# Designing a minibinder against a Niabella DUF1735 protein

The target is a DUF1735 domain-containing protein from Niabella.

Target sequence: MKLFFSGLLFILLCAQCSKSAQDTGSSRLNMAASCTNGNCVGPNFYIQLISKNTGENYITANHLAASDIELRNASDRLINYNVSITSPNEDLSDVVVFPVTERNKVILRIKKSIEIEIAYSSVITDAGITLSNFSVKGYAFTASGVNNNYLLKIRI

Starting binder: MLEVTEEMLERYKEFLKDSPEGRALVKMLKAYKKNPGSISDSIVQLMRQYVEDMDEEIKEKLQ

This is the structural model for those sequences.
Amino acid sequence: MKLFFSGLLFILLCAQCSKSAQDTGSSRLNMAASCTNGNCVGPNFYIQLISKNTGENYITANHLAASDIELRNASDRLINYNVSITSPNEDLSDVVVFPVTERNKVILRIKKSIEIEIAYSSVITDAGITLSNFSVKGYAFTASGVNNNYLLKIRI
Amino acid sequence: MLEVTEEMLERYKEFLKDSPEGRALVKMLKAYKKNPGSISDSIVQLMRQYVEDMDEEIKEKLQ
Repeated sequence: MKLFFSGLLFILLCAQCSKSAQDTGSSRLNMAASCTNGNCVGPNFYIQLISKNTGENYITANHLAASDIELRNASDRLINYNVSITSPNEDLSDVVVFPVTERNKVILRIKKSIEIEIAYSSVITDAGITLSNFSVKGYAFTASGVNNNYLLKIRI
Repeated sequence: MLEVTEEMLERYKEFLKDSPEGRALVKMLKAYKKNPGSISDSIVQLMRQYVEDMDEEIKEKLQ
């Protein structure tokens, strides 16, 4: 029993670590916000929503507009920042973009029905603000960082 | 938007002296006080939240 469970659990943990976007994404997203010569530009979220049933871009498939998406803070209060839907390059179409304004949590509410709770750690340094330890409540995801941006691919 | 005073900066320097994060916050608050336009609005919102958390932490230490 114990050796069988230990071996199976160890394999599952290794598979989860290799497949766990939380571990892989979090460790690779230790990138600072850009602060140079006293000028600081805050990081942005880029959220790609993928239908887990079809593999299609959820925004595109459902013809969603930025006005269909609300941002809420950890206290469930509306964040008065403009959300945009943009296609930064050929590989990233209809991506939800908004600045990082919350220290540890932001909630995306889509058409008042789907809630996507994104939680993280933030660290302030001389170079700016760095996010890490991402989790998305109830959804599979991956996270990566390039320069001053955090890309999350979330299966909903 | 974010009010940065010399009293606030002196308080943070004293109570957060041994915190690399606290020292970084002080530097960013000083830059904002000197030139508010040098810090993007999203970072200012984050700084406000950091200030609130640090004020609470300092109050707990003084108890």

All structures and binding outcomes here are computed predictions, not measurements.

## Helices 2 and 3 against the target's strands

Q: What does K27E/L46T, with one swap in each of these binder helices, do to the starting design?

A: It ranks far lower, so the starting design stays. Binder K27 loses its salt bridge to target D126, which a glutamate would tend to repel. Binder T46 hydrogen-bonds to the target's T101 backbone and still touches I129, but gives up leucine's contacts with V100 and E102. Either swap could be responsible.

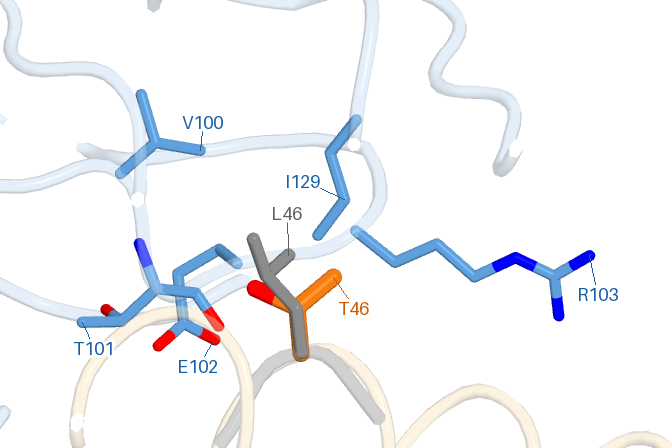
L46T beside target V100, T101, E102, R103 and I129, with the old side chain gray, the new one orange and target residues blue. Dashes in these pictures mark polar contacts in a single prediction; the text counts only contacts that most of the models share.

Q: How does I43F/D53Q, both in helix 3, compare?

A: This variant ranks higher and becomes the best design so far. Binder F43 keeps isoleucine's contacts with target C40, G42 and I129 and adds C35 and G128, suggesting that the ring better fills the space between loop and strand. Binder Q53 trades a salt bridge to target R103 for a hydrogen bond. The two contributions cannot be separated.

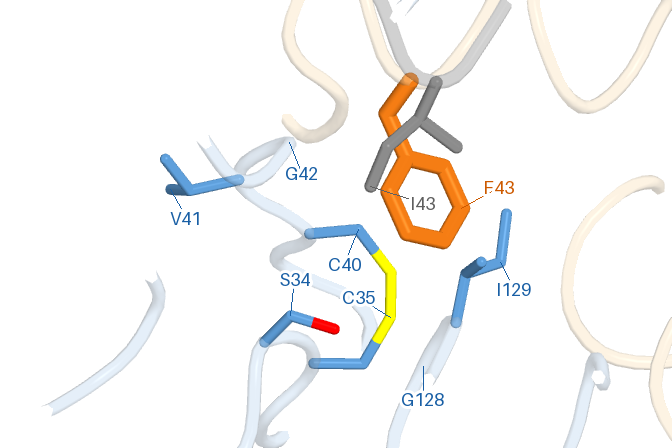
I43F among target C35, C40, G42, G128 and I129.

Q: What happens on adding M28H/Q45A, in helices 2 and 3?

A: The design ranks higher, and both swaps are kept. Like methionine, binder H28 rests against target I124 and D126, but its polar ring also hydrogen-bonds to the backbone of T125 and D126. Binder A45 sits against target T101, which glutamine only grazed. Either change may help.

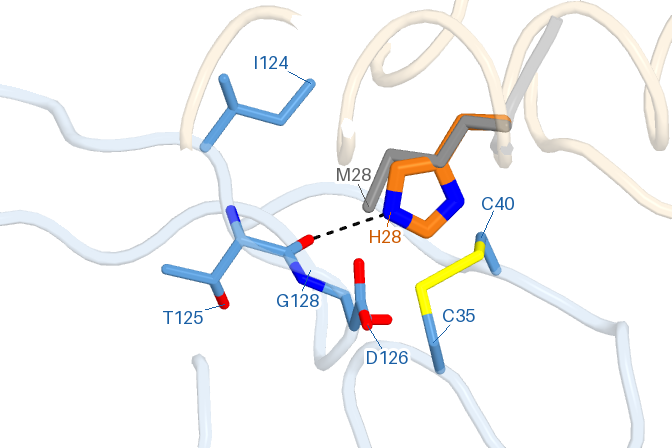
M28H near target I124, T125, D126 and G128.

Q: What if A24K/A45L enlarges an alanine in each helix?

A: The variant ranks far lower and is dropped. Binder K24 gains a salt bridge to target D126, and binder L45 reaches target Y81. However, binder K27 and H28 stop packing against D126. The longer side chains may disturb their neighbours, so added contacts need not mean a better fit.

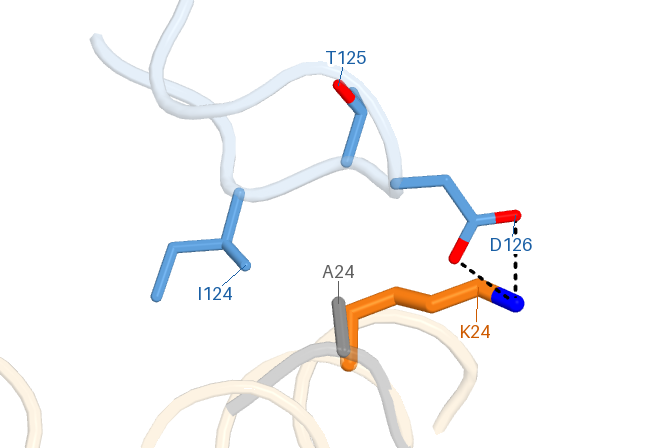
A24K beside target I124, T125 and D126.

Q: Where does V26T/Y50F, in helices 2 and 3, rank?

A: It ranks lower than the best design so far. Binder position 26 makes no lasting target contact with either side chain. Binder F50 loses tyrosine's hydrogen bonds to target S122 and the S122–I124 backbone, although it lies against that stretch, R103 and I129. The cost could come from those bonds or from an effect of T26 within the binder.

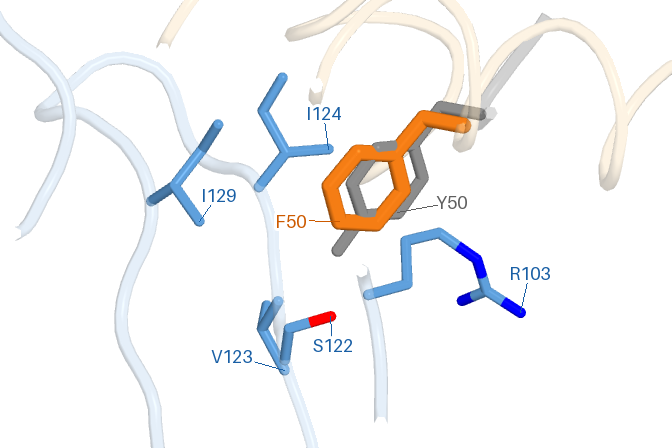
Y50F with target R103, S122, V123, I124 and I129.

## Helix 3 and the surface around target T101 and I129

Q: What is the effect of A45S/Q53L, both in helix 3?

A: The rank is about the same, and neither swap is kept. Binder S45 adds a hydrogen bond to the target's T101 backbone, while binder L53 stays against target R103 without hydrogen-bonding to it. The effects may be small, or they may cancel.

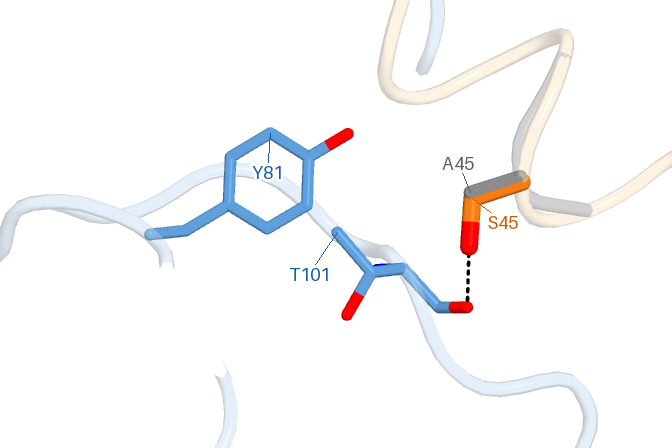
A45S near target Y81 and T101.

Q: How does the binder fare with larger aromatics in both helices, H28Y/L46W?

A: It ranks lower. Binder Y28 reaches target C35 and C40, and exchanges a hydrogen bond to the T125 backbone for one to G128. Binder W46 leaves target P43, V100 and E102 for S122–I124, while binder Y50 loses its bond to the S122 backbone. Tryptophan may be too bulky for the space leucine occupies.

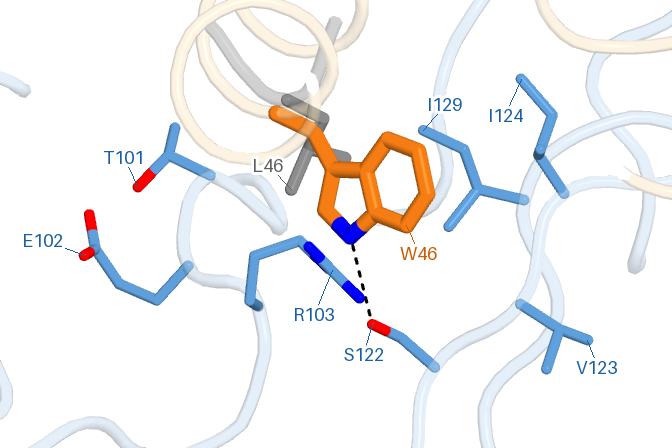
L46W among target T101, R103, S122, I124 and I129.

Q: What comes of F43W/Q53D in helix 3?

A: This pair ranks far lower. Binder W43 retains target C35, C40, G128 and I129 but loses V41 and G42, and binder L46 loses target P43 and R103. Binder D53 restores the original salt bridge to R103. A poor fit of the larger ring is plausible, though aspartate may share the blame.

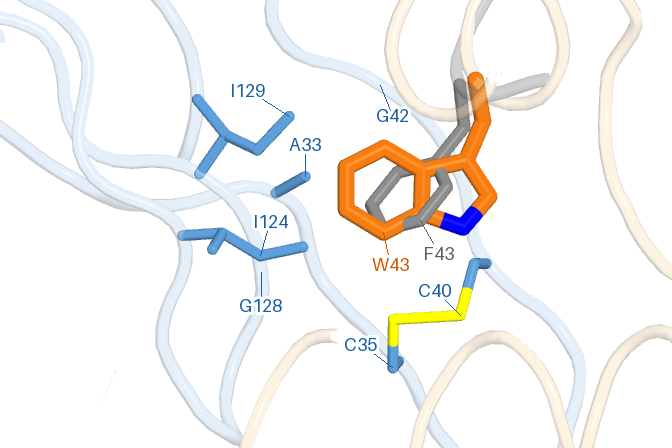
F43W beside target C35, C40, G42, G128 and I129.

Q: How does A24V/L46A, in helices 2 and 3, turn out?

A: It ranks far lower. Binder V24 touches target I124 and T125, as alanine did. Binder A46, however, only brushes target V100, T101 and I129, and nearby binder Q49 loses its hydrogen bonds to target T101, E102 and R103. Leucine probably both fills this surface and helps position Q49.

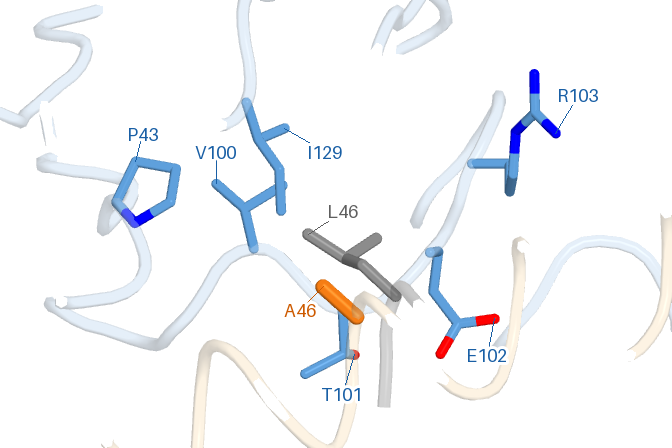
L46A with target P43, V100, T101, E102, R103 and I129.

## The patch around target R103 and I124

Q: What does A24V/Y50F, in helices 2 and 3, do?

A: The variant ranks lower. Binder V24 adds a contact with target D126, while binder F50 again replaces tyrosine's hydrogen bonds with packing around target S122, I124 and I129. Neither swap appears alone, so the cause is uncertain.

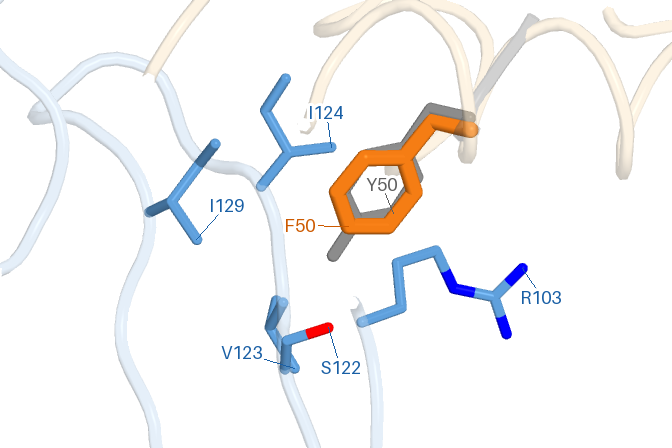
Y50F beside target R103, S122, I124 and I129.

Q: And Y50F/V51A, at adjacent positions in helix 3?

A: This combination ranks higher and becomes the best design so far. Binder F50 gives up the same hydrogen bonds and lies against target R103, S122, V123, I124 and I129. Neither valine nor alanine at binder position 51 steadily touches the target, so the contacts do not explain the gain. Alanine may favor the helix or ease internal packing. The outcome with F50 evidently depends on the accompanying swap.

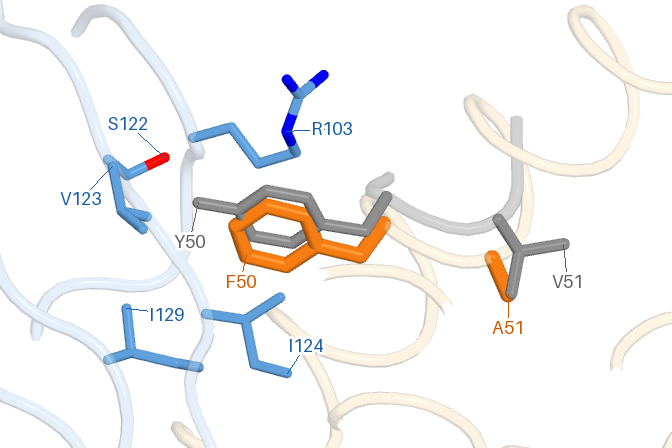
Y50F/V51A near target R103, S122, V123, I124 and I129.

Q: How does Q49H/F50V, also in helix 3, compare?

A: It ranks lower and is set aside. Binder H49 keeps glutamine's hydrogen bond to the target's T101 backbone, but not those to E102 and R103. The smaller binder V50 retains only target R103 and I124. Binder E21 gains a salt bridge to R103, which apparently does not compensate.

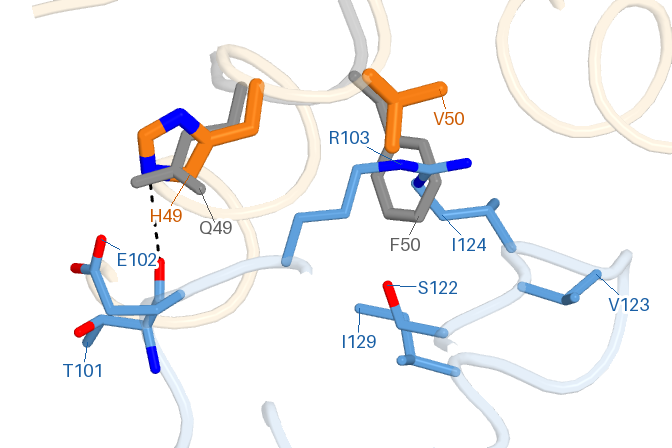
Q49H/F50V with target T101, E102, R103, S122 and I124.

Q: What changes with I39Y/Q53E, in the binder's loop and helix 3?

A: The rank is essentially unchanged, and the best design so far stays. Binder Y39 touches target C40 just as isoleucine did, finding no new partner for its ring. Binder E53 forms a salt bridge to target R103 in place of glutamine's hydrogen bond, with no evident net benefit.

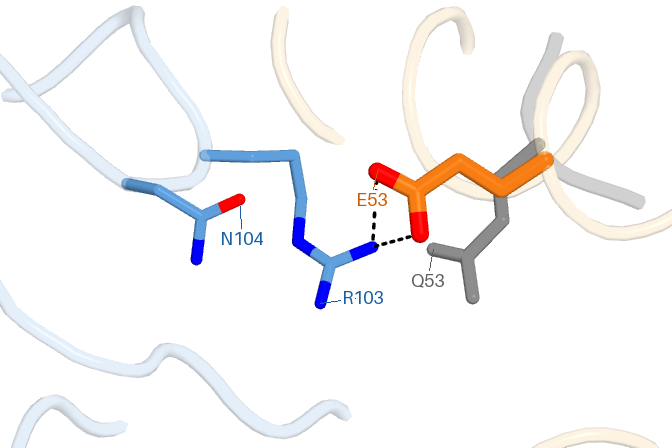
Q53E beside target R103 and N104.

Q: What about A31K/Q53E, in helices 2 and 3?

A: It also ranks about the same and is not kept. Binder K31 reaches target G38, where alanine made no lasting contact, and binder E53 again pairs with target R103. The attraction between these charges may be offset by the cost of drawing them out of water.

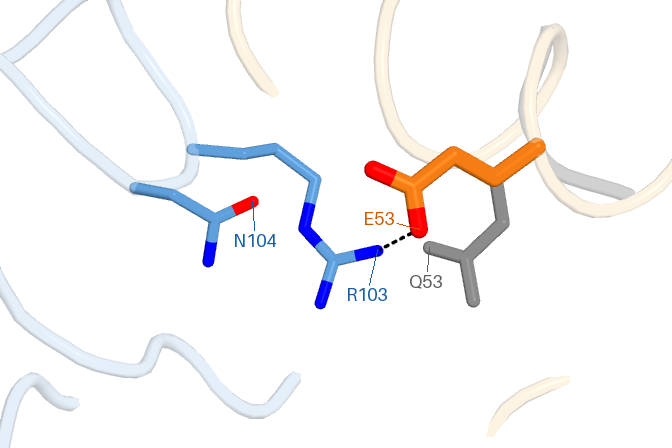
Q53E with target R103 and N104.

## The target's C35–G42 loop and the strands nearby

Q: Where does E21F/F43V, in helices 2 and 3, place?

A: It ranks far lower, and the binder shifts on the target. Binder V43 loses phenylalanine's contacts with the target's C35–G42 loop and merely skims A127 and G128. Binder F21 adds target S122 to glutamate's contacts with V123 and I124. Valine is probably too short to span loop and strand, though F21 may also drive the shift.

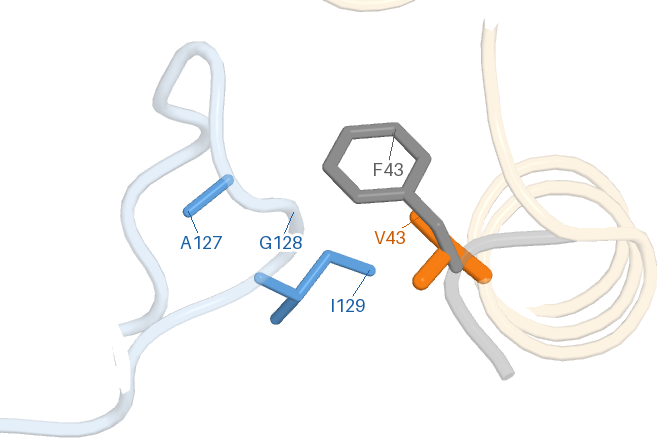
F43V near target A127, G128 and I129, with the old binder laid onto the new pose.

Q: What is the result of E21V/F50R, in the same helices?

A: The variant ranks far lower, and its position on the target cannot be reliably predicted. Binder E21 and F50 both lay against target V123 and I124. Arginine at position 50 might be repelled by target R103, but without dependable new contacts that is conjecture.

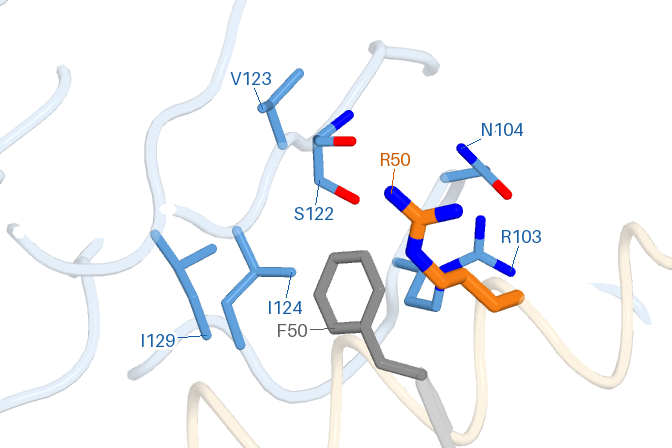
F50R near target R103, S122, I124 and I129, with the variant laid onto the earlier design's pose.

Q: How does S38V/F43M, in the binder's loop and helix 3, fare?

A: This variant ranks lower. Binder V38 keeps its backbone pairing with target C40 but loses serine's hydrogen bond to the target's G38 backbone. Binder M43 retains target C40, G42 and I129 while losing C35, V41 and G128. A flexible chain may fill this site less well than a flat ring, though either swap could matter.

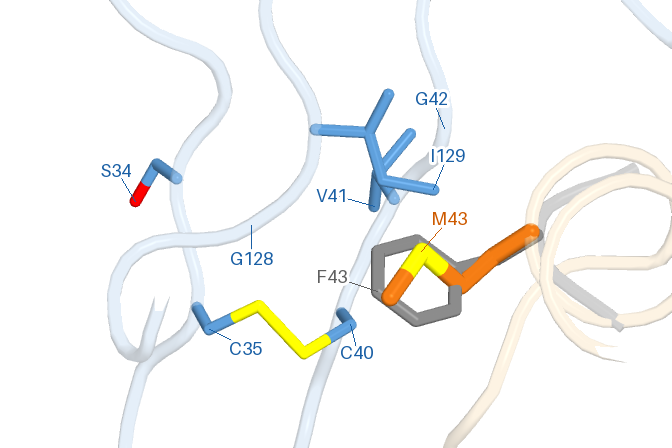
F43M among target C35, C40, V41, G42, G128 and I129.

## The whole interface

The best design overall carries M28H/I43F/Q45A/Y50F/V51A/D53Q and ranks far higher than the start.

Final binder: MLEVTEEMLERYKEFLKDSPEGRALVKHLKAYKKNPGSISDSFVALMRQFAEQMDEEIKEKLQ

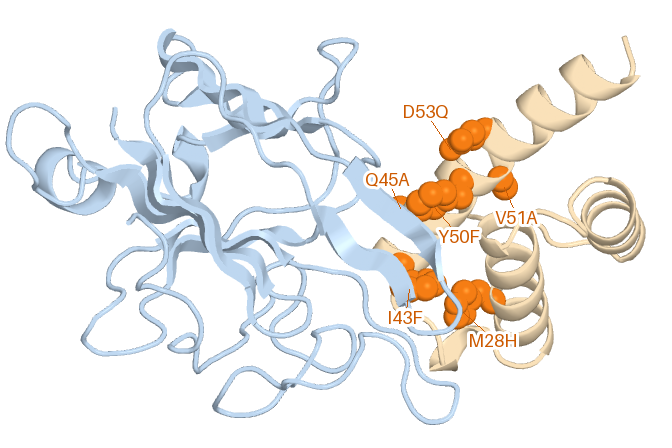
The final complex, with the target pale blue, the binder pale orange and side chains that differ from the start as orange spheres.

The predictions favor a hydrophobic face on binder helix 3 with closely matched side chain sizes. They prefer phenylalanine at 43, between target C40 and I129, and leucine at 46, against target V100–R103. Position 50 suits an aromatic ring beside target I124, with phenylalanine ahead of tyrosine only when paired with V51A.

Around that face, the favored designs keep polar contacts: binder K27 and H28 at target D126, binder Q49 along target T101–R103, and the binder's S38–S40 loop paired with the backbone of target C40. Small side chains suit binder positions 24 and 45, while 53 appears to tolerate glutamine, glutamate or leucine.

The predictions disfavor variants that shrink or enlarge binder F43 or L46, reverse the charge at 27, or put valine or arginine at 50. Because the swaps come in pairs, each single-position preference remains an inference.